# Reading a nanobody's interface with a SET domain protein

The target is a SET domain-containing protein from Gammaproteobacteria.

Target sequence: MANKVLVKESGIHGLGLFAKQKIRKGEVIGAIKPKRAKRNGPHVLWVSDTEGHKVEGPLRYINHSPAPNACYCDDLTVIALKDIQPGDEITHNYGTDWHQE

Starting nanobody, numbered sequentially along its chain: QVQLVETGGGLVQAGGSLRLSCVASGGLLIYYRMGWFRQAPGKERDFVAGISSLGTSTYYQDSVKGRFTISRDNAKNTVYLQMNSLKPEDTAVYYCKARNLFGPSSSDGGGVWGRGTLVTVSS

A model of the two together, with the target as the first chain:
Amino acid sequence: MANKVLVKESGIHGLGLFAKQKIRKGEVIGAIKPKRAKRNGPHVLWVSDTEGHKVEGPLRYINHSPAPNACYCDDLTVIALKDIQPGDEITHNYGTDWHQE
Amino acid sequence: QVQLVETGGGLVQAGGSLRLSCVASGGLLIYYRMGWFRQAPGKERDFVAGISSLGTSTYYQDSVKGRFTISRDNAKNTVYLQMNSLKPEDTAVYYCKARNLFGPSSSDGGGVWGRGTLVTVSS
């Protein structure tokens, strides 16, 4: 992961996650270390109705886009939805109810 | 917000098969955990089957294992429930549900329901 991505200022919001090298469609960008959360929060990924995990590290900086190039998955990975070129910001569609803190 | 419409319900004889479809609009299903639930007359809505956002994991109520198969086609924005070897006790309104992975309305996983499709299994 460290060779694929970096965190820097985003044109979307605050800090963002960016590709350092080409990432191919379907490639795993990173894995989320399991960390059970007791309640919801801005970086809690829900794998079931009752199981949430706090996303830590660089993956927490993935910004929203309505036309994203990546996806958080309920197996605790982030995967590329399309080819991502070096310098591209990595984005996910969090849905309409999501609010950036 | 994503909106869900179930189709494929109807009347079928015991031992028969049906395929339910859940088509989404207003959002992409790849961002959601998906599930099928059913509600028989006078009963609570029960879990039937679930599928992970990429389709790599599936889950089934014991009473339907080996007979029902959940699948998804994210390119068509659709989730399916293939129902084989149907029994009269499978008679219910079947609902699909999409659950957000993140967000303030998702403290219990969040979610959107379809409006359901009736399956009637005659003996």

Every structure and every effect on binding described here is a computer model's prediction rather than a measurement.

## CDR3 and its neighboring loops

Step 1. The starting nanobody, our working design, has no dependable pose, so its residues have no assigned contacts. What happens when L101I moves the branch of a CDR3 side chain closer to the backbone?

Prediction: The variant ranks lower and its placement stays uncertain, leaving no contacts to explain the drop.

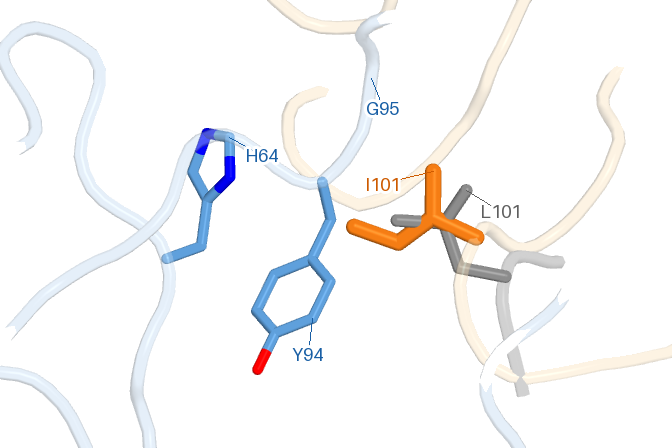
Binder L101I near target H64, Y94 and G95, with the old binder laid onto the new pose, the old side chain gray, the new one orange and target residues blue. The close-ups each come from a single predicted structure, whose polar contacts are dashed; the description keeps to bonds found in a majority of the models.

Step 2. How does the binder respond to S53Y, which puts an aromatic ring in place of a small CDR2 serine?

Prediction: The calculation disfavors it, and the pose remains unsettled. The ring may be too bulky, though no contact confirms this.

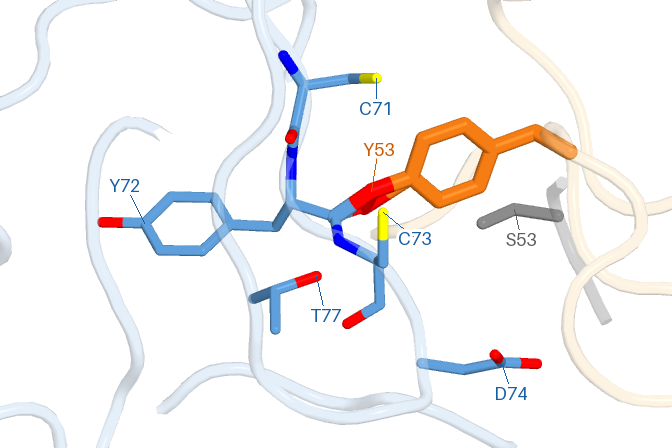
Binder S53Y beside target C71, Y72, C73, D74 and T77.

Step 3. R99Q removes a positive charge from the binder's CDR3 but keeps a long polar side chain. Does the charge matter?

Prediction: The ranking is about the same, still without a reliable pose. The starting design stays.

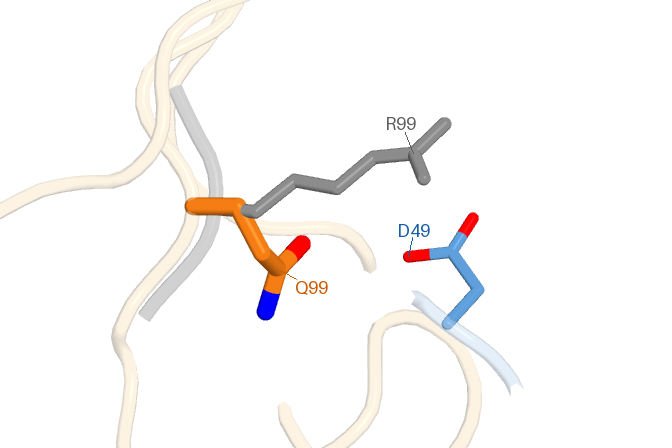
Binder R99Q near target D49.

Step 4. What comes of F102T, which trades a phenyl ring in the binder's CDR3 for a small polar group?

Prediction: The substitution is computed to be unfavorable. Lost hydrophobic surface is a possible cause, but neither design has a pose firm enough to tell.

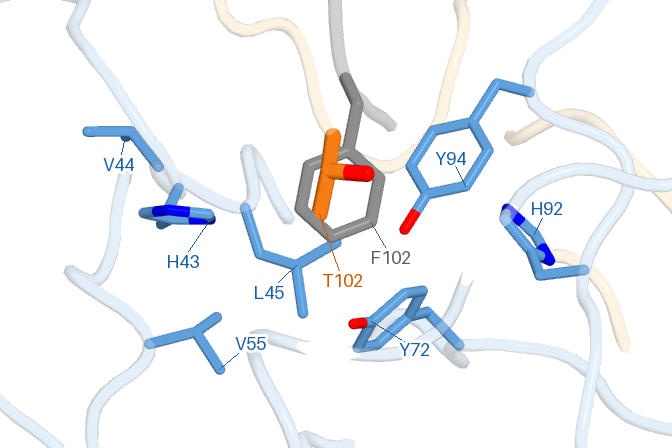
Binder F102T among target H43, V44, L45, V55, Y72, H92 and Y94.

Step 5. In the binder's CDR1, R33Y exchanges a flexible, charged side chain for a neutral ring. How does it compare?

Prediction: By the model, this variant is less likely to bind. Its position on the target is unresolved, and so is the reason.

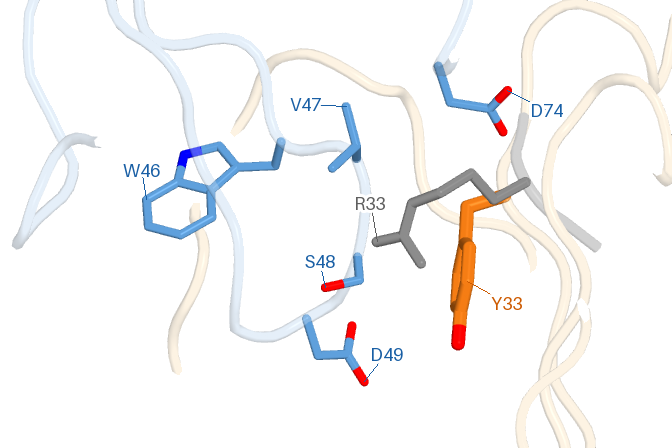
Binder R33Y near target W46, V47, S48, D49 and D74.

Step 6. What if the binder takes two rings at once, S52H in CDR2 and D108Y in CDR3?

Prediction: The calculation sees little difference, and no clear pose emerges. Neither substitution is kept.

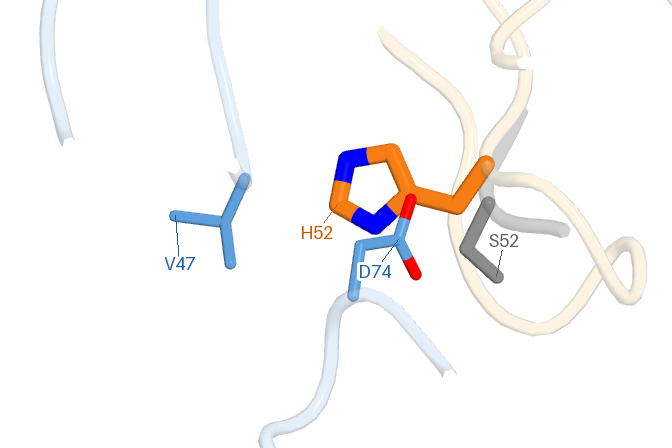
Binder S52H near target V47 and D74.

## CDR2 and CDR1

Step 7. L54M replaces a branched CDR2 side chain, which has no assigned contacts, with an unbranched one. How does the binder fare?

Prediction: L54M ranks higher and becomes the working design. The model now places the binder, with M54 resting against the target's C73 and I79. Methionine's flexibility probably lets it adapt to this hydrophobic patch better than leucine can.

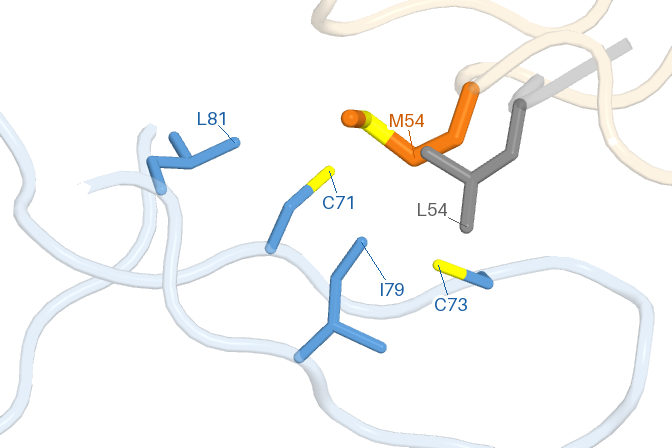
Binder L54M beside target C71, C73, I79 and L81.

Step 8. The binder's S53 grazes the target's Y72, C73 and D74. In CDR3, its S105 hydrogen-bonds to target D97 and its S106 lies against target W46. What follows from enlarging these serines with S53L, S105K and S106F?

Prediction: The combination is disfavored by the calculation and dropped. The pose becomes uncertain again. Crowding or the lost hydrogen bond could be responsible, but no single substitution can be blamed.

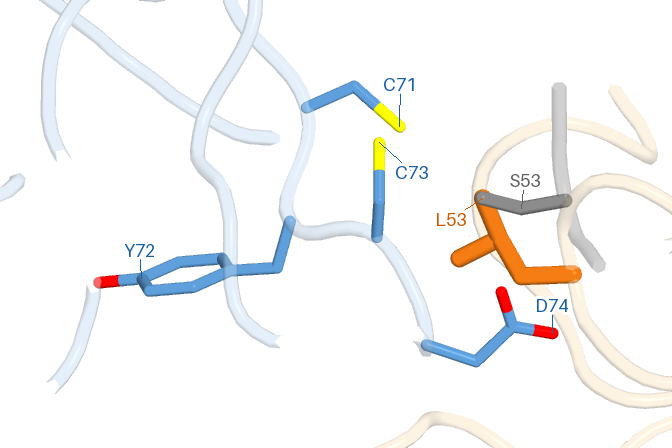
Binder S53L beside target C71, Y72, C73 and D74.

Step 9. The binder's T56 only brushes the target's D75. What does removing its methyl group with T56S do?

Prediction: The ranking hardly moves, and the working design keeps threonine. Serine makes the same faint contact, suggesting that the methyl contributes little.

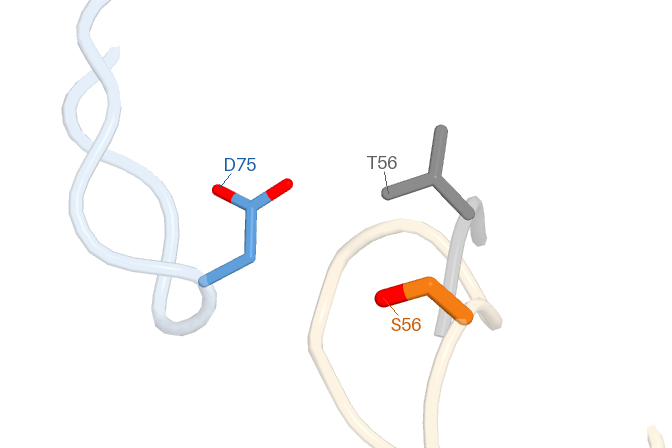
Binder T56S near target D75.

Step 10. The binder's Y31, in CDR1, sits against the target's P68 and N93, while T56 still skims target D75. What happens when Y31F and T56S are made together?

Prediction: The pair is computed to be favorable, and both substitutions enter the working design. F31 keeps the old contacts and adds the target's C71, L81 and H92. Binder S56 has no lasting contact, and binder R33 and R99 stop packing against target D74 and D49, respectively. Since T56S alone made little difference, Y31F is the likely source of the gain. Without its hydroxyl, the ring can probably settle further into a largely nonpolar site.

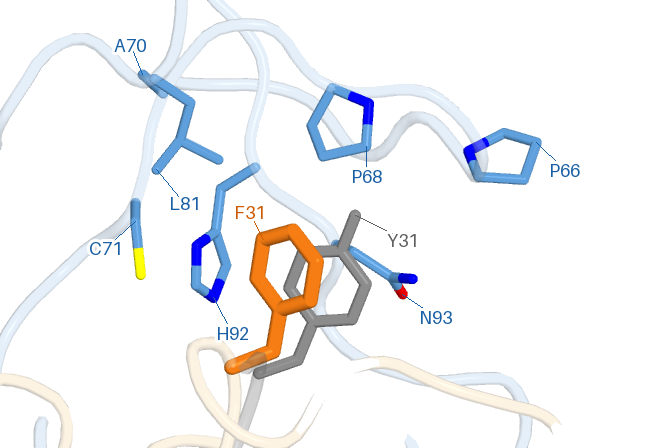
Binder Y31F among target P66, P68, A70, C71, L81, H92 and N93.

## Around binder positions 100 and 101

Step 11. The binder's I30 lightly touches the target's C71 and L81, its I51 has no consistent target contact, and its N100 hydrogen-bonds to the backbone of target Y94. What is the effect of combining I30V, I51Y and N100L?

Prediction: The variant ranks far lower and is set aside, with no trustworthy pose. Leucine's side chain cannot make asparagine's hydrogen bond, which is one possible cause, but the other substitutions may also contribute.

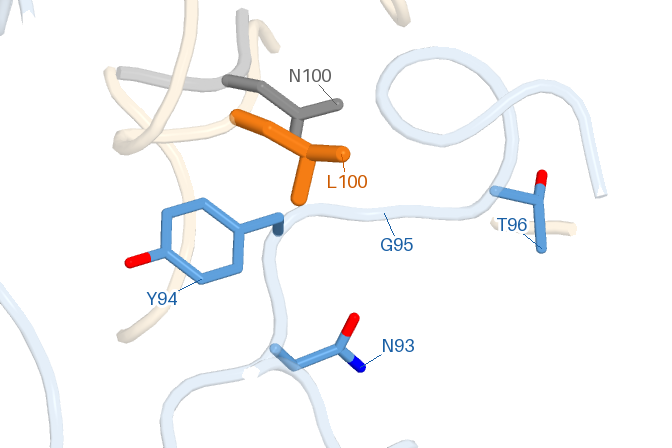
Binder N100L near target N93, Y94, G95 and T96, with the variant laid onto the earlier design's pose.

Step 12. The binder's F31 nestles among the target's P68, C71, L81, H92 and N93. Binder L101 leans on target Y72 and C73 and forms a backbone-to-backbone hydrogen bond with target W46. How do the more polar F31Y and L101N fare together?

Prediction: The calculation strongly disfavors the pair, and neither is kept. The model can no longer place the binder reliably. Y31 allowed a pose earlier, so suspicion falls on stripping the hydrophobic side chain from position 101, although this step does not separate the effects.

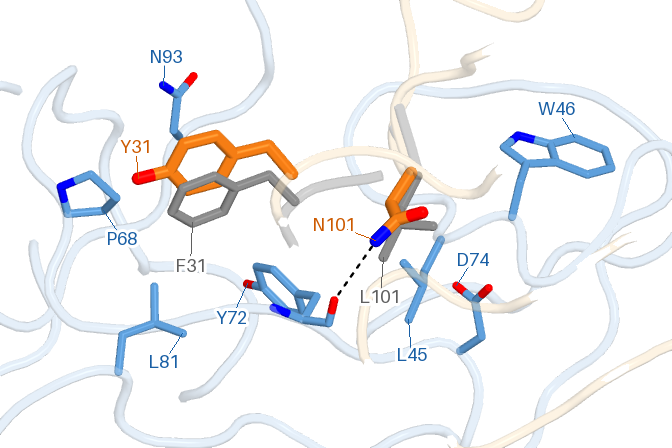
Binder F31Y and L101N with target L45, W46, P68, Y72, D74, L81 and N93.

Step 13. The binder's N100 has its hydrogen bond to the backbone of target Y94. What does N100F do on its own?

Prediction: The variant is much less likely to bind, by the model, and is discarded. A single substitution is enough to unsettle the pose. Together with the N100L variant, this suggests that the position needs a compact polar side chain able to bond with the target's backbone.

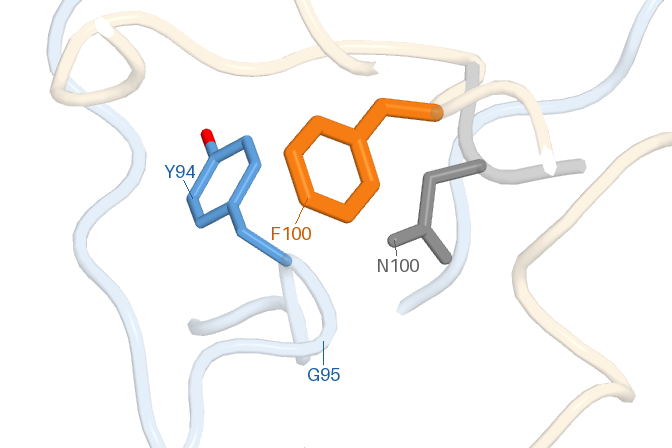
Binder N100F near target Y94 and G95.

## The loops facing target D74, W46 and D49

Step 14. In the working design, the binder's S53 uses its backbone to hydrogen-bond to the target's D74. What does an amide side chain do here, with S53N?

Prediction: S53N ranks far higher and is carried forward. The asparagine hydrogen-bonds to the backbone of target Y72 and D74, while the backbones of binder G55 and S56 gain hydrogen bonds to that same D74. Elsewhere, binder Q1 comes to rest on target T96, and binder L101 leaves target Y72.

The amide probably reaches backbone groups that serine cannot, holding CDR2 where it can wrap around the aspartate. Tyrosine and leucine lack this short amide, which fits the poorer results of the variants that carried them.

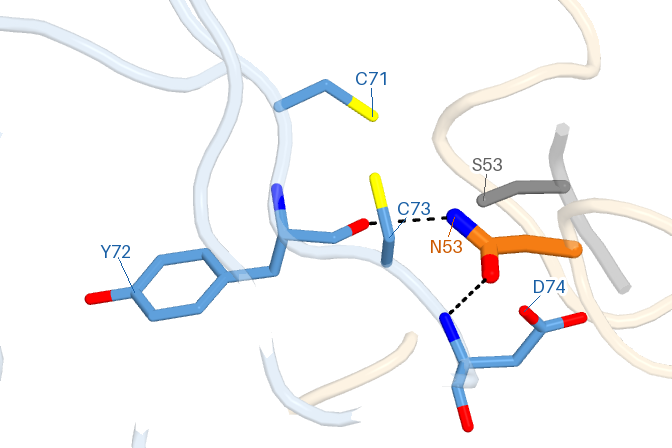
Binder S53N beside target C71, Y72, C73 and D74.

Step 15. The binder's L28 has no regular contact with the target, and the backbone of its G103 hydrogen-bonds to target N40. What results from restricting both loops with L28P and G103S?

Prediction: The pair is computed to be roughly neutral and is not adopted. Binder P28 also stays off the target, while S103 just grazes target W46 and lacks the bond to N40. Binder P104 gains packing on target N40 and W46, and L101 regains target Y72, but F102 loses target V55. These gains and losses may cancel.

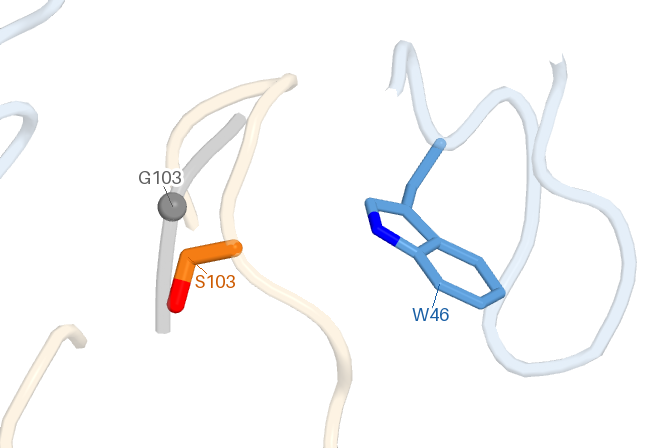
Binder G103S near target W46, with the old binder laid onto the new pose.

Step 16. The binder's S57 and S105 make only glancing contact with the target's D74 and W46, respectively, and its R99 forms a salt bridge with target D49. What happens with S57T, R99I and S105T together?

Prediction: The calculation favors the set, and all three join the working design. Binder T105 packs against target W46, T57 lightly touches target V47 and D74, and I99 has no stable target contact. The salt bridge therefore appears dispensable in this setting. All three new side chains are beta-branched and might steady the binder's strands or loops, but none can be credited individually.

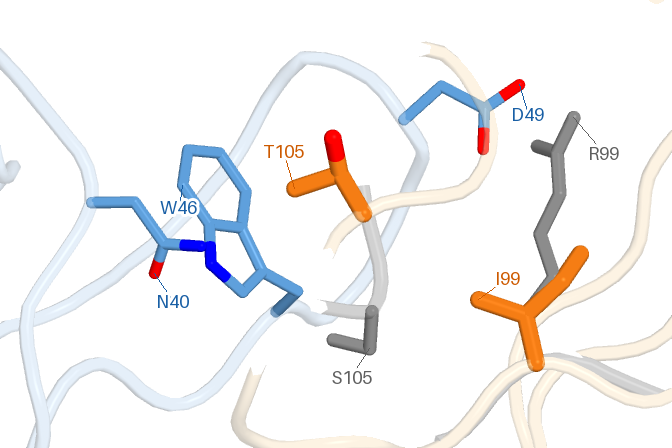
Binder S105T and R99I with target N40, W46 and D49.

Step 17. The binder's T105 lies against the target's W46. What does reversing that substitution alone, with T105S, reveal?

Prediction: The ranking is essentially unchanged, so threonine stays. The serine packs on target D49 instead, binder N100 regains a bond to the backbone of target Y94, and binder F102 loses target V55. The previous step's gain thus probably owes more to S57T, R99I or both.

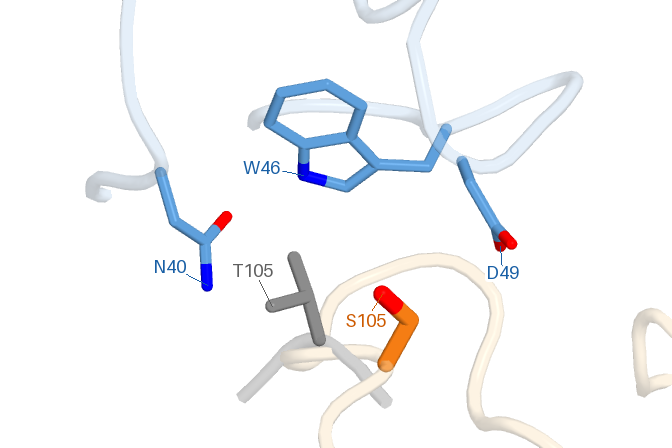
Binder T105S with target N40, W46 and D49.

Step 18. The binder's L101 packs on the target's L45 and pairs backbones with target W46. Binder F102 sits among target H43, V44, L45, V55, Y72 and Y94. What if L101Y and F102V shift the aromatic ring one position earlier?

Prediction: The pair is computed to be strongly unfavorable and is rejected. Binder Y101 now hydrogen-bonds to the backbone of target N93 and G95 and packs on target Y94 and G95. Binder V102 moves to target Y72, C73 and D74, P104 meets target Y94, and G103 loses its bond to target N40. The new contacts apparently cannot make up for the vacated aromatic site and the lost backbone pairing, though the substitutions are not tested separately.

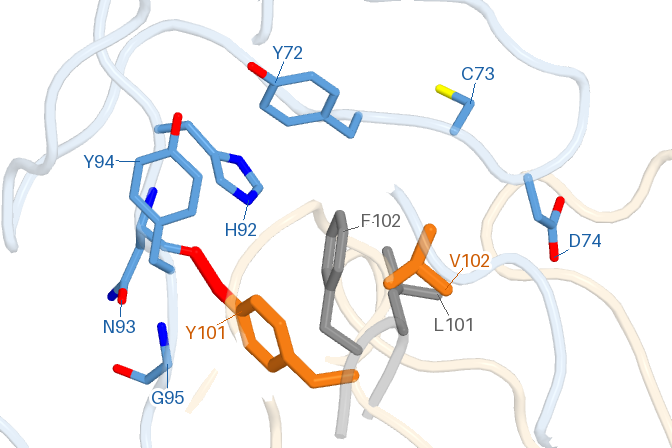
Binder F102V and L101Y with target Y72, C73, D74, H92, N93, Y94 and G95, with the old binder laid onto the new pose.

## What the target asks of a binder

The best design overall comes from step 16 and carries Y31F, S53N, L54M, T56S, S57T, R99I and S105T. It ranks far higher than the start, and the model is confident in its interface.

Final sequence: QVQLVETGGGLVQAGGSLRLSCVASGGLLIFYRMGWFRQAPGKERDFVAGISNMGSTTYYQDSVKGRFTISRDNAKNTVYLQMNSLKPEDTAVYYCKAINLFGPTSSDGGGVWGRGTLVTVSS

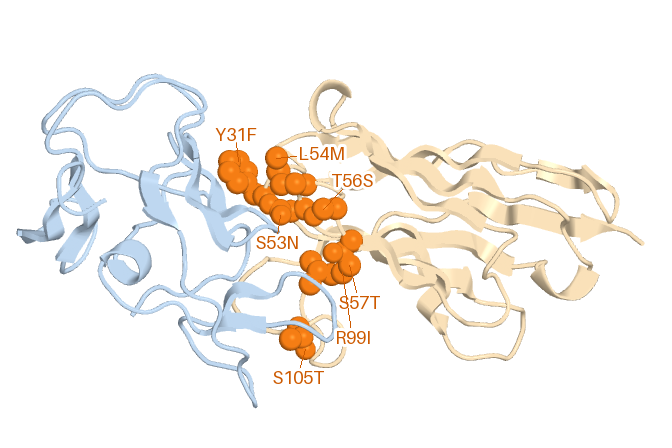
The whole final complex, with the target pale blue, the binder pale orange and side chains that differ from the start shown as orange spheres.

The predictions favor a CDR2 that surrounds the target's D74 with hydrogen bonds, drawing on binder residues 52 through 56. Asparagine at 53, which bonds to the target's backbone, gives the largest single gain. Beside it, a flexible hydrophobic methionine at 54 suits target C73.

In CDR1, the model prefers phenylalanine at 31 against target P68, C71, L81, H92 and N93, with binder I30 packing alongside. Binder R33 forms a salt bridge with target D49, which also accepts hydrogen bonding from binder Y59.

In CDR3, the predictions favor a small polar asparagine at 100, bonded in the final design to the backbone of target T96. They also favor leucine at 101, against target L45 and W46, and phenylalanine at 102, in the site lined by target V44, L45, V55, Y72 and Y94. Binder positions 56 and 105 accept serine or threonine, and 99 seems not to need a charge.

The calculations argue against large or purely hydrophobic side chains at binder positions 53 and 100, tyrosine in place of R33, replacing L101, and shrinking F102. Some of these warnings rest on combined substitutions or uncertain poses, and whether any of the designs binds in reality is unknown.